The target was a DsbA family protein from Lactobacillaceae: MAEIPINDHDTLNLGNPNAPHQLTVVMNLSCRYCKQWWRRNFKTIQSAMDAGRLALHIKFWTVNKPALLIGNIAHQFIDFKHPEMAFEFVKKLIQNQNDFKRYSVEAVPKYLQSEYGVVTHNDDSDIINTTLELKSAGVRGIPTIIIDGNWHDSYHYRLPEL

The starting design was an 81-residue minibinder: MEIKKVNRENFEKIKKIYLVEEEYAEEVLKKYPEFKEGEAILVKLIEDDDEFWVVFVKIDGKVYASAAYFEEEARKILNKL

The two are predicted to dock like this:
Amino acid sequence: MAEIPINDHDTLNLGNPNAPHQLTVVMNLSCRYCKQWWRRNFKTIQSAMDAGRLALHIKFWTVNKPALLIGNIAHQFIDFKHPEMAFEFVKKLIQNQNDFKRYSVEAVPKYLQSEYGVVTHNDDSDIINTTLELKSAGVRGIPTIIIDGNWHDSYHYRLPEL
Amino acid sequence: MEIKKVNRENFEKIKKIYLVEEEYAEEVLKKYPEFKEGEAILVKLIEDDDEFWVVFVKIDGKVYASAAYFEEEARKILNKL
């Protein structure tokens, strides 16, 4: 039974939790395919949330592969306890992915602090545990999109009208 | 690709260098057979039109990585080792 754990400590939860549609997205903030999927589907997501028809749950895939290291660092700065502010930060990073990816692993923390006024909220062990739970639930890569219990592993997947 | 011997004390001072997942580390070691224990390599990776630079370090049989978009930033990391 592949069920993604949803909680307040490592899931970014937005929208009406009792909404008829439930969307879980597993992503890394430096993943190019995640950005492409997000850009294509964002208006559908935002419109459905604004109408109370969608709950959005974002889980962050943190694996130590070179292409993802900068995104892993950015995940440390997500304040899951203040999801609306965290969502604004996440949206801006995805929108400006090429900007923050131009930093080294060493330099990106200071860039995030100065550019976005954020601080770290999560240490490495919290982030590792989240990814282990995701792997145990059956996540194999990113983006993984789960809409109303249906799993999609292609960044080409377009959400239906919600 | 540039190869350098690693100073263990310097390596232990680097905060932003990360143990690479075992499966990926195996791929790295196959791709760069000249990359030996106690060494660091500086390489360019290309993925989906995205280019960036990686420093890999092999210490005690494990592979670590740090990354930067620009070669000069990755070289600064290499030079600290």

The site took in the target's Arg32 and Tyr33, a loop and helix running from Val63 to Ile73, the stretch from Asn98 to Ala107, and Lys135. The binder faced it mainly with loops and strands. Nothing here was measured; all structures and effects on binding were computed. Each step made one or two replacements in the working design, the best one up to that point, and was compared with it.

Step 1 made D49Q+F70L, and the binder was predicted to bind tighter. In the binder's loops, Asp49 had only grazed target Arg32, whereas the longer Gln49 packed against it, and Leu70 gave up the faint contact of Phe70 with target Arg102. Binder Tyr18 also traded target Ile73 for Asn64. Glutamine's reach may have helped, though neither replacement was tried alone. Both were kept.

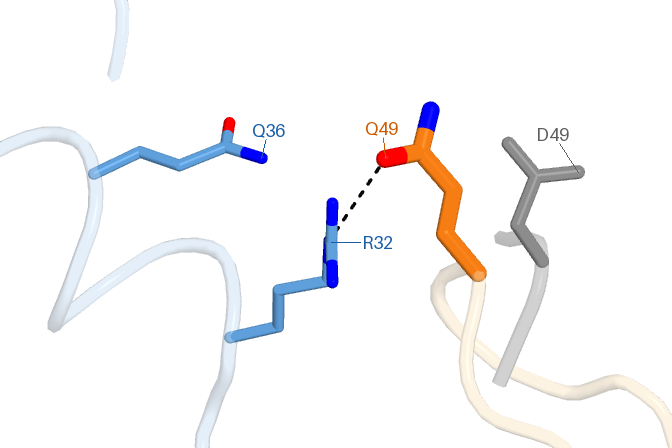
D49Q near target Arg32 and Gln36, with the old side chain in gray, the new one in orange and the target's residues in blue. Throughout, dashed lines are the polar contacts of just the one model drawn; the discussion ignores those that don't recur across predictions.

Step 2 looked at E21Y+Y69F, and the predicted call was much reduced binding. Binder Glu21 had packed on target Val63 and formed a salt bridge with Lys135, while binder Tyr69, in another loop, had rested on target Arg102. The variant could not be placed reliably on the target. Losing the charge pair was a plausible cause, but the missing hydroxyl at 69 could also have mattered.

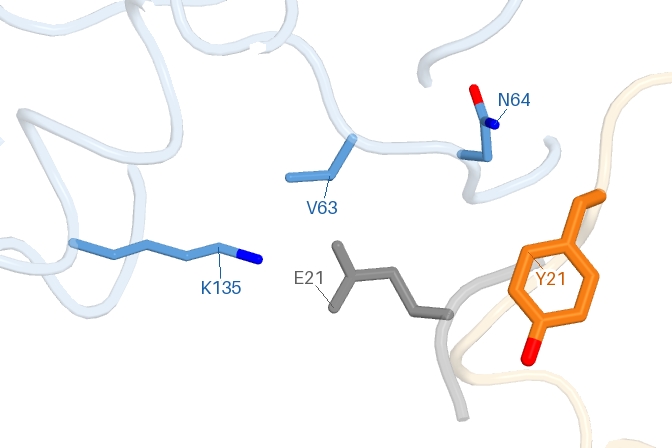
E21Y laid onto the earlier design's pose, with target Val63, Asn64 and Lys135.

In step 3, introducing K30E+A67P lowered predicted binding. Binder position 30, in the second helix, made no lasting contact either way. Binder Ala67, in the fourth strand, had shared a backbone hydrogen bond with target Val105. Proline, which has no amide hydrogen, lost that bond and packed on target Pro66, Leu69 and Val105 instead. Binder Glu47 also let go of target Ala67, so the rigid ring may have disturbed the wider fit.

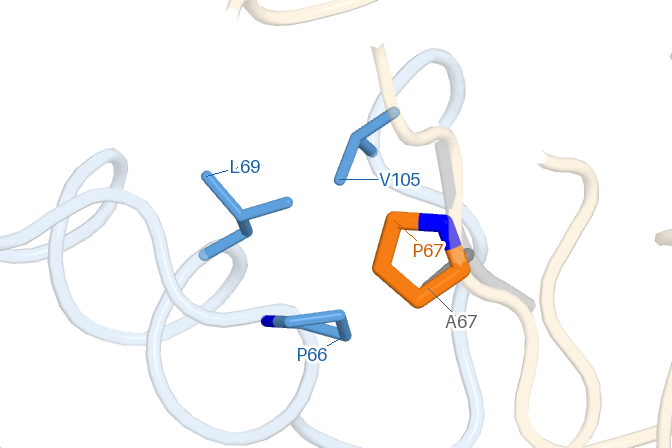
A67P with target Pro66, Leu69 and Val105.

What E21R+D48G did to predicted binding in step 4 was reduce it sharply. No trustworthy complex emerged. Arginine put a positive charge where binder Glu21 had paired with target Lys135, and glycine removed the loop side chain that had leaned on target Tyr33. Both variants lacking Glu21 had fared badly, which suggested a need for the acid, although each carried a second replacement.

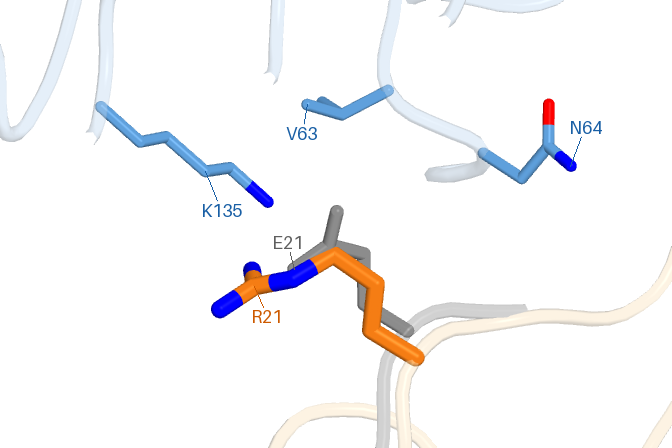
E21R laid onto the earlier design's pose, with target Val63, Asn64 and Lys135.

After F56R+A68D in step 5, the binder was expected to bind far more loosely. Two binder strand residues had supplied nonpolar packing, Phe56 on target Pro66 and Ala68 on target Ser104. The variant's position on the target was uncertain. Charged groups are costly to bury, and either one might have been responsible.

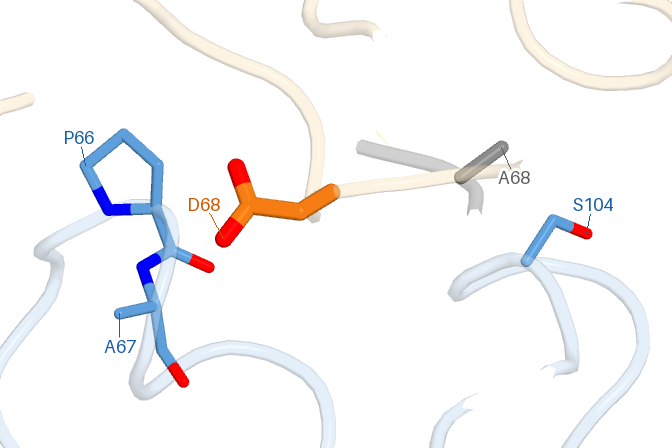
A68D laid onto the earlier design's pose, with target Pro66, Ala67 and Ser104.

Step 6 looked at Y18Q, and the prediction was much weaker binding. From its loop, binder Tyr18 had covered target Asn64, Leu69 and Val105. With glutamine, no dependable binding arrangement was found. The shorter polar side chain probably could not cover this largely hydrophobic patch.

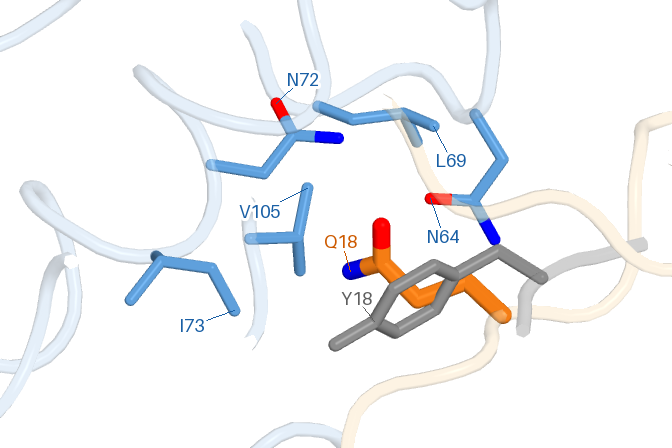
Y18Q with target Asn64, Leu69, Asn72, Ile73 and Val105.

Introducing K16G+L19E in step 7 raised predicted binding. In the same binder loop, Lys16 had packed on target Val105 and Glu106, which glycine only brushed. Glu19 kept the hydrogen bond to target Asn64 that Leu19 had made through its backbone. Binder Tyr18 moved from target Asn64 back to Ile73, and binder Gln49 left target Arg32. The contacts did not readily explain the gain. Both replacements entered the working design.

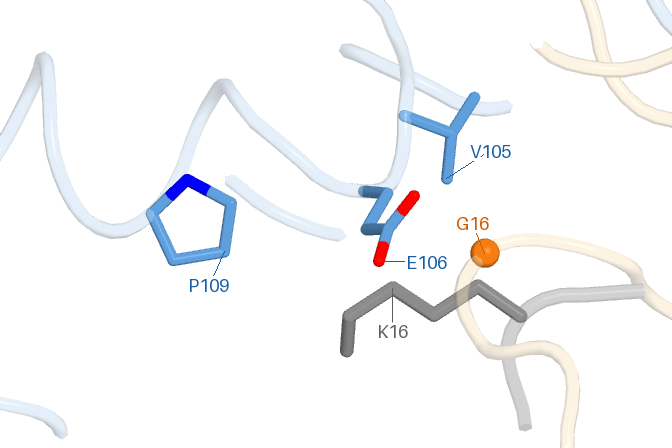
K16G with target Val105, Glu106 and Pro109.

What Y24F did in step 8 was reduce predicted binding. Tyr24, in the binder's second helix, had packed on target Lys65 and Pro66, while phenylalanine reached only Pro66. The hydroxyl end of the ring seemed to help it meet the lysine.

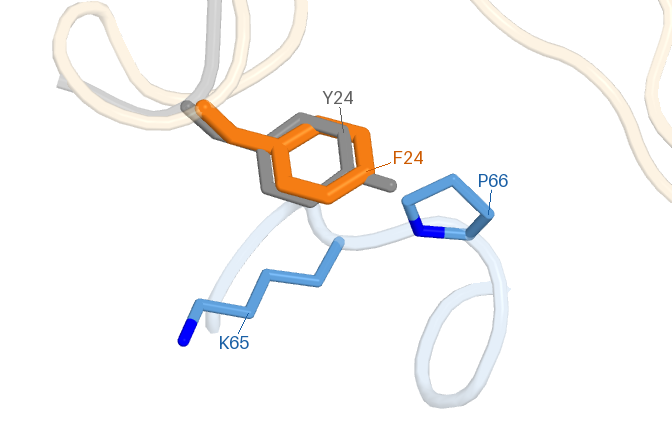
Y24F with target Lys65 and Pro66.

After G16K+F52Y in step 9, the binder was predicted to bind more loosely. The restored Lys16 packed on target Val105, Glu106 and Pro109, and Tyr52, in the third strand, kept the contacts of Phe52 with target Pro66 and Ala67. However, binder Tyr18 lost target Ile73, and binder Glu47 lost both its packing on target Lys65 and its hydrogen bond to target Ala67. Either replacement might have displaced these neighbours.

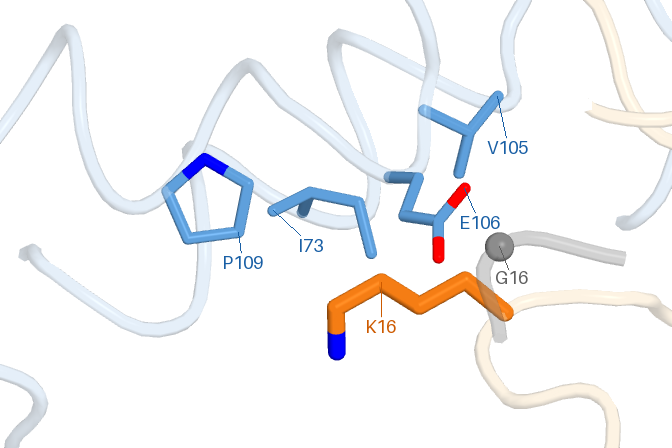
G16K with target Ile73, Val105, Glu106 and Pro109.

Step 10 looked at Y24W, and the predicted call was reduced binding. Tryptophan packed on target Lys65 and Pro66 just as tyrosine had, so the contacts left the loss unexplained. With phenylalanine also worse, this helix position appeared to prefer tyrosine's particular size and polar tip.

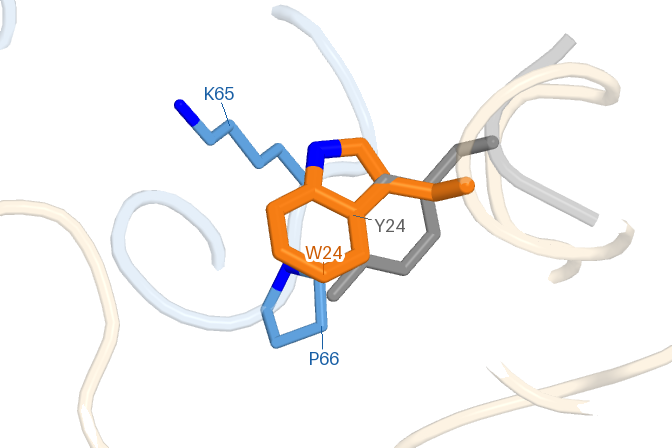
Y24W with target Lys65 and Pro66.

Introducing E47K in step 11 greatly lowered predicted binding. Glu47, in the binder's second strand, had packed on target Lys65 and Ala67 and hydrogen-bonded to that alanine's backbone. Lysine kept only the alanine packing. Binder Asp48 also lost its salt bridge with target Lys65, and binder Gln49 its contact with target Tyr33. A carboxylate can accept a bond from a backbone amide near the start of a helix; lysine cannot, and it probably repelled target Lys65 too.

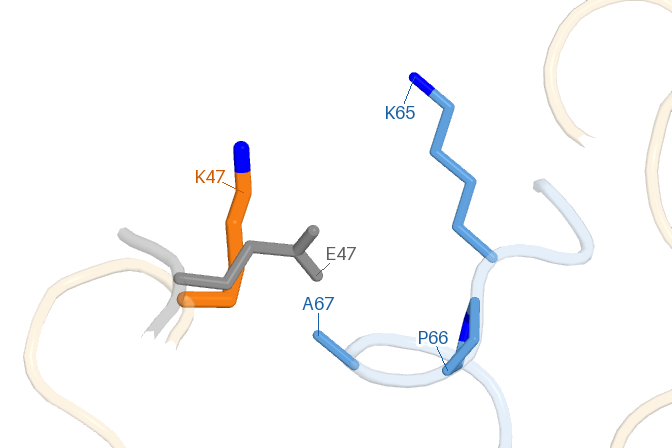
E47K with target Lys65, Pro66 and Ala67.

What E47F+F52I did in step 12 was reduce predicted binding. Each new side chain touched only target Ala67: Phe47 lacked the hydrogen bond and the contact with target Lys65, and Ile52 no longer reached target Pro66. Binder Glu21 lost its backbone bond to target Asn64, and binder Tyr24 and Asp48 both released target Lys65. This fitted a need for an acid at 47, though the smaller residue at 52 may have shared the blame.

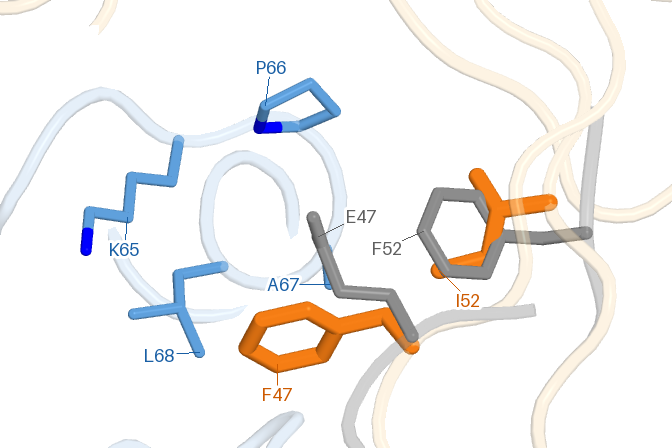
E47F+F52I with target Lys65, Pro66, Ala67 and Leu68.

After L45H in step 13, the binder was expected to bind much tighter. Leu45, in the second strand, had no persistent target contact in the working design, and histidine only skimmed target Pro66. The larger changes lay elsewhere. Binder Glu21 gained packing on target Asn64 and a hydrogen bond to its backbone. Target Pro66 picked up binder Glu47 while losing binder Tyr24 and Val54, and binder Tyr18 left target Leu69. Histidine presumably acted indirectly, by reseating the binder on this loop. It was kept.

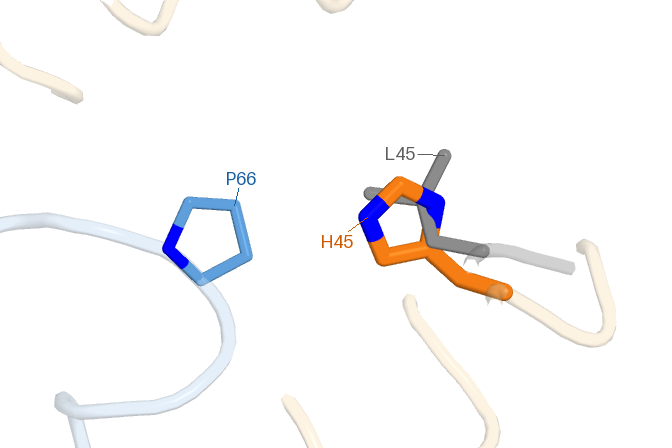
L45H with target Pro66.

Step 14 looked at K80L, and the prediction was weaker binding. Lys80, in the binder's last helix, had formed a salt bridge with target Glu106, whereas leucine made no stable contact. Binder Tyr18 regained target Leu69, but that apparently did not make up for the charge pair.

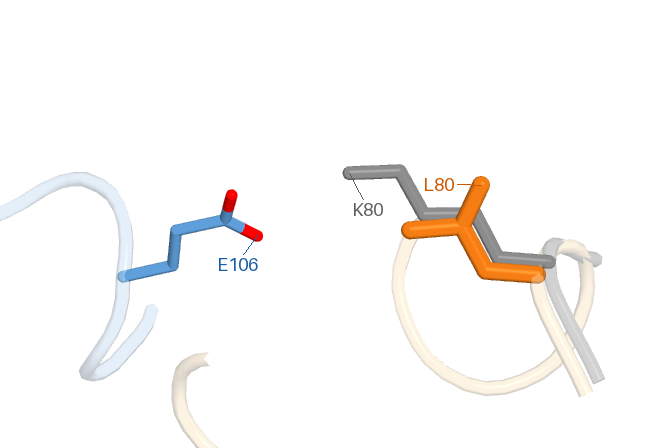
K80L with target Glu106.

Introducing S66I+A68V in step 15 sharply lowered predicted binding. In the binder's fourth strand, Ser66 had lain lightly against target Leu69 and Val105, and Ala68 against target Ile70 and the run from Lys101 to Ser104. The variant settled into no convincing complex. There may have been too little room for branched side chains, consistent with the earlier variant that enlarged position 68, though neither site was changed alone.

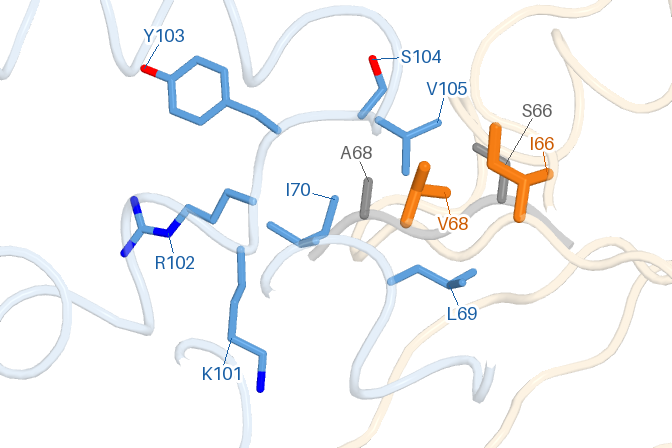
S66I+A68V with target Leu69, Ile70 and Lys101 through Val105.

What Y18R did in step 16 was improve predicted binding. Tyrosine had packed on target Ile73 and Val105; arginine packed on Leu69 and Val105. Binder Ile77 gained contact with target Glu106, while binder Ala67 lost its backbone bond to target Val105, which was thus dispensable here. Arginine's long stem could plausibly cover hydrophobic surface as tyrosine had, where glutamine fell short. Arg18 joined the working design.

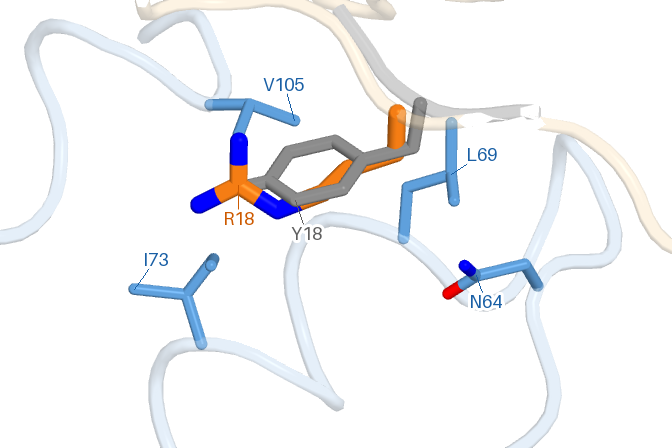
Y18R with target Asn64, Leu69, Ile73 and Val105.

After D48Y in step 17, the binder was predicted to bind far more loosely. Asp48 had packed on target Tyr33 and formed a salt bridge with Lys65. Tyrosine touched more, packing on target Tyr33, Lys65, Ala67 and Leu68 and hydrogen-bonding to Lys65, and binder Tyr69 gained a hydrogen bond to target Asn98. Yet the salt bridge was gone, as was the one between binder Glu21 and target Lys135. Charge pairing seemed to be worth more than the added surface.

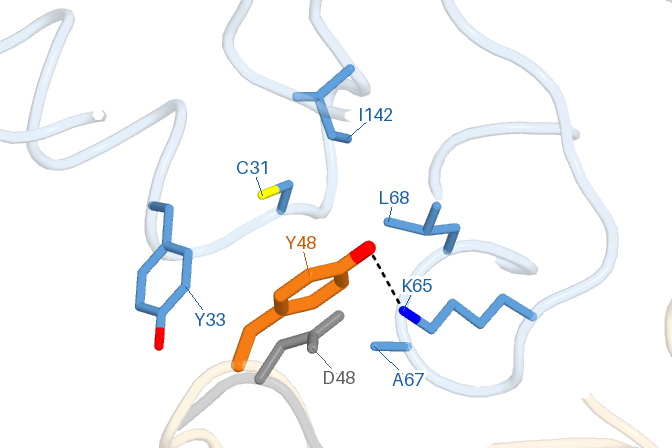
D48Y with target Cys31, Tyr33, Lys65, Ala67, Leu68 and Ile142.

Step 18 looked at L70Y, and the predicted call was reduced binding. By now binder Leu70 packed on target Arg102 and shared a backbone hydrogen bond with it. Tyrosine kept the packing but lost the bond, although binder Tyr69 gained one to target Asn98. The ring may have pulled the loop out of alignment.

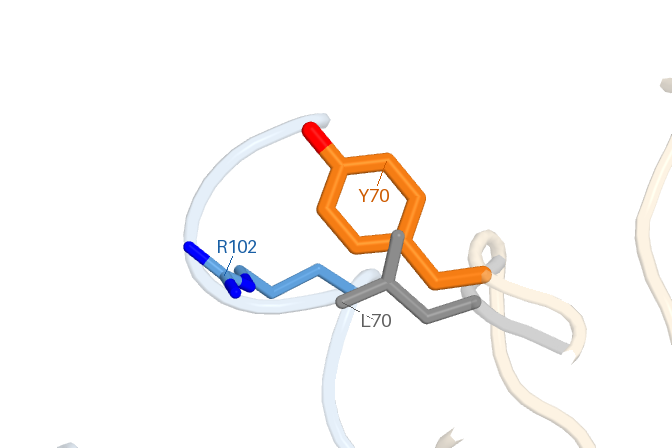
L70Y with target Arg102.

The best design overall carried K16G+Y18R+L19E+L45H+D49Q+F70L, had a confidently modelled interface, and was predicted to bind far better than the start: MEIKKVNRENFEKIKGIREVEEEYAEEVLKKYPEFKEGEAILVKHIEDQDEFWVVFVKIDGKVYASAAYLEEEARKILNKL

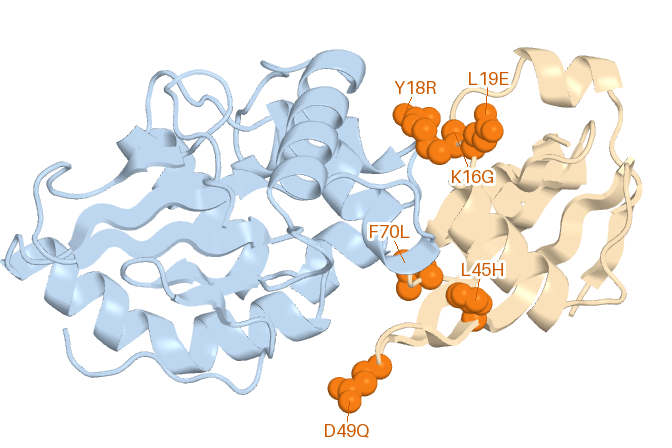
The whole final complex, with the target in pale blue, the binder in pale orange and side chains that differ from the start as orange spheres.

The predictions favored a binder with acids facing the target's lysines: Glu21 at target Lys135 and the Asn64 backbone, and Glu47 and Asp48 around target Lys65, with Glu47 also bonding to the backbone of target Ala67. Binder Asp50 paired with target Lys101 but was never varied. Opposite target Glu106, lysine was preferred to leucine at binder position 80.

For packing, they favored tyrosine at binder position 24 against target Lys65, and a long side chain at 18, arginine above all, over target Leu69 and Val105. Histidine at 45, beside target Pro66, gave the largest predicted gain. Leucine suited 70, where the backbone met target Arg102. Phenylalanines at binder positions 52 and 56 over target Pro66, and small residues at 66 and 68, looked worth keeping, though that evidence came only from paired replacements.

The predictions argued against removing or reversing the acids at binder positions 21, 47 and 48, shortening residue 18 to glutamine, putting bulk or proline in the fourth strand, and trading a salt bridge or backbone hydrogen bond for a larger ring.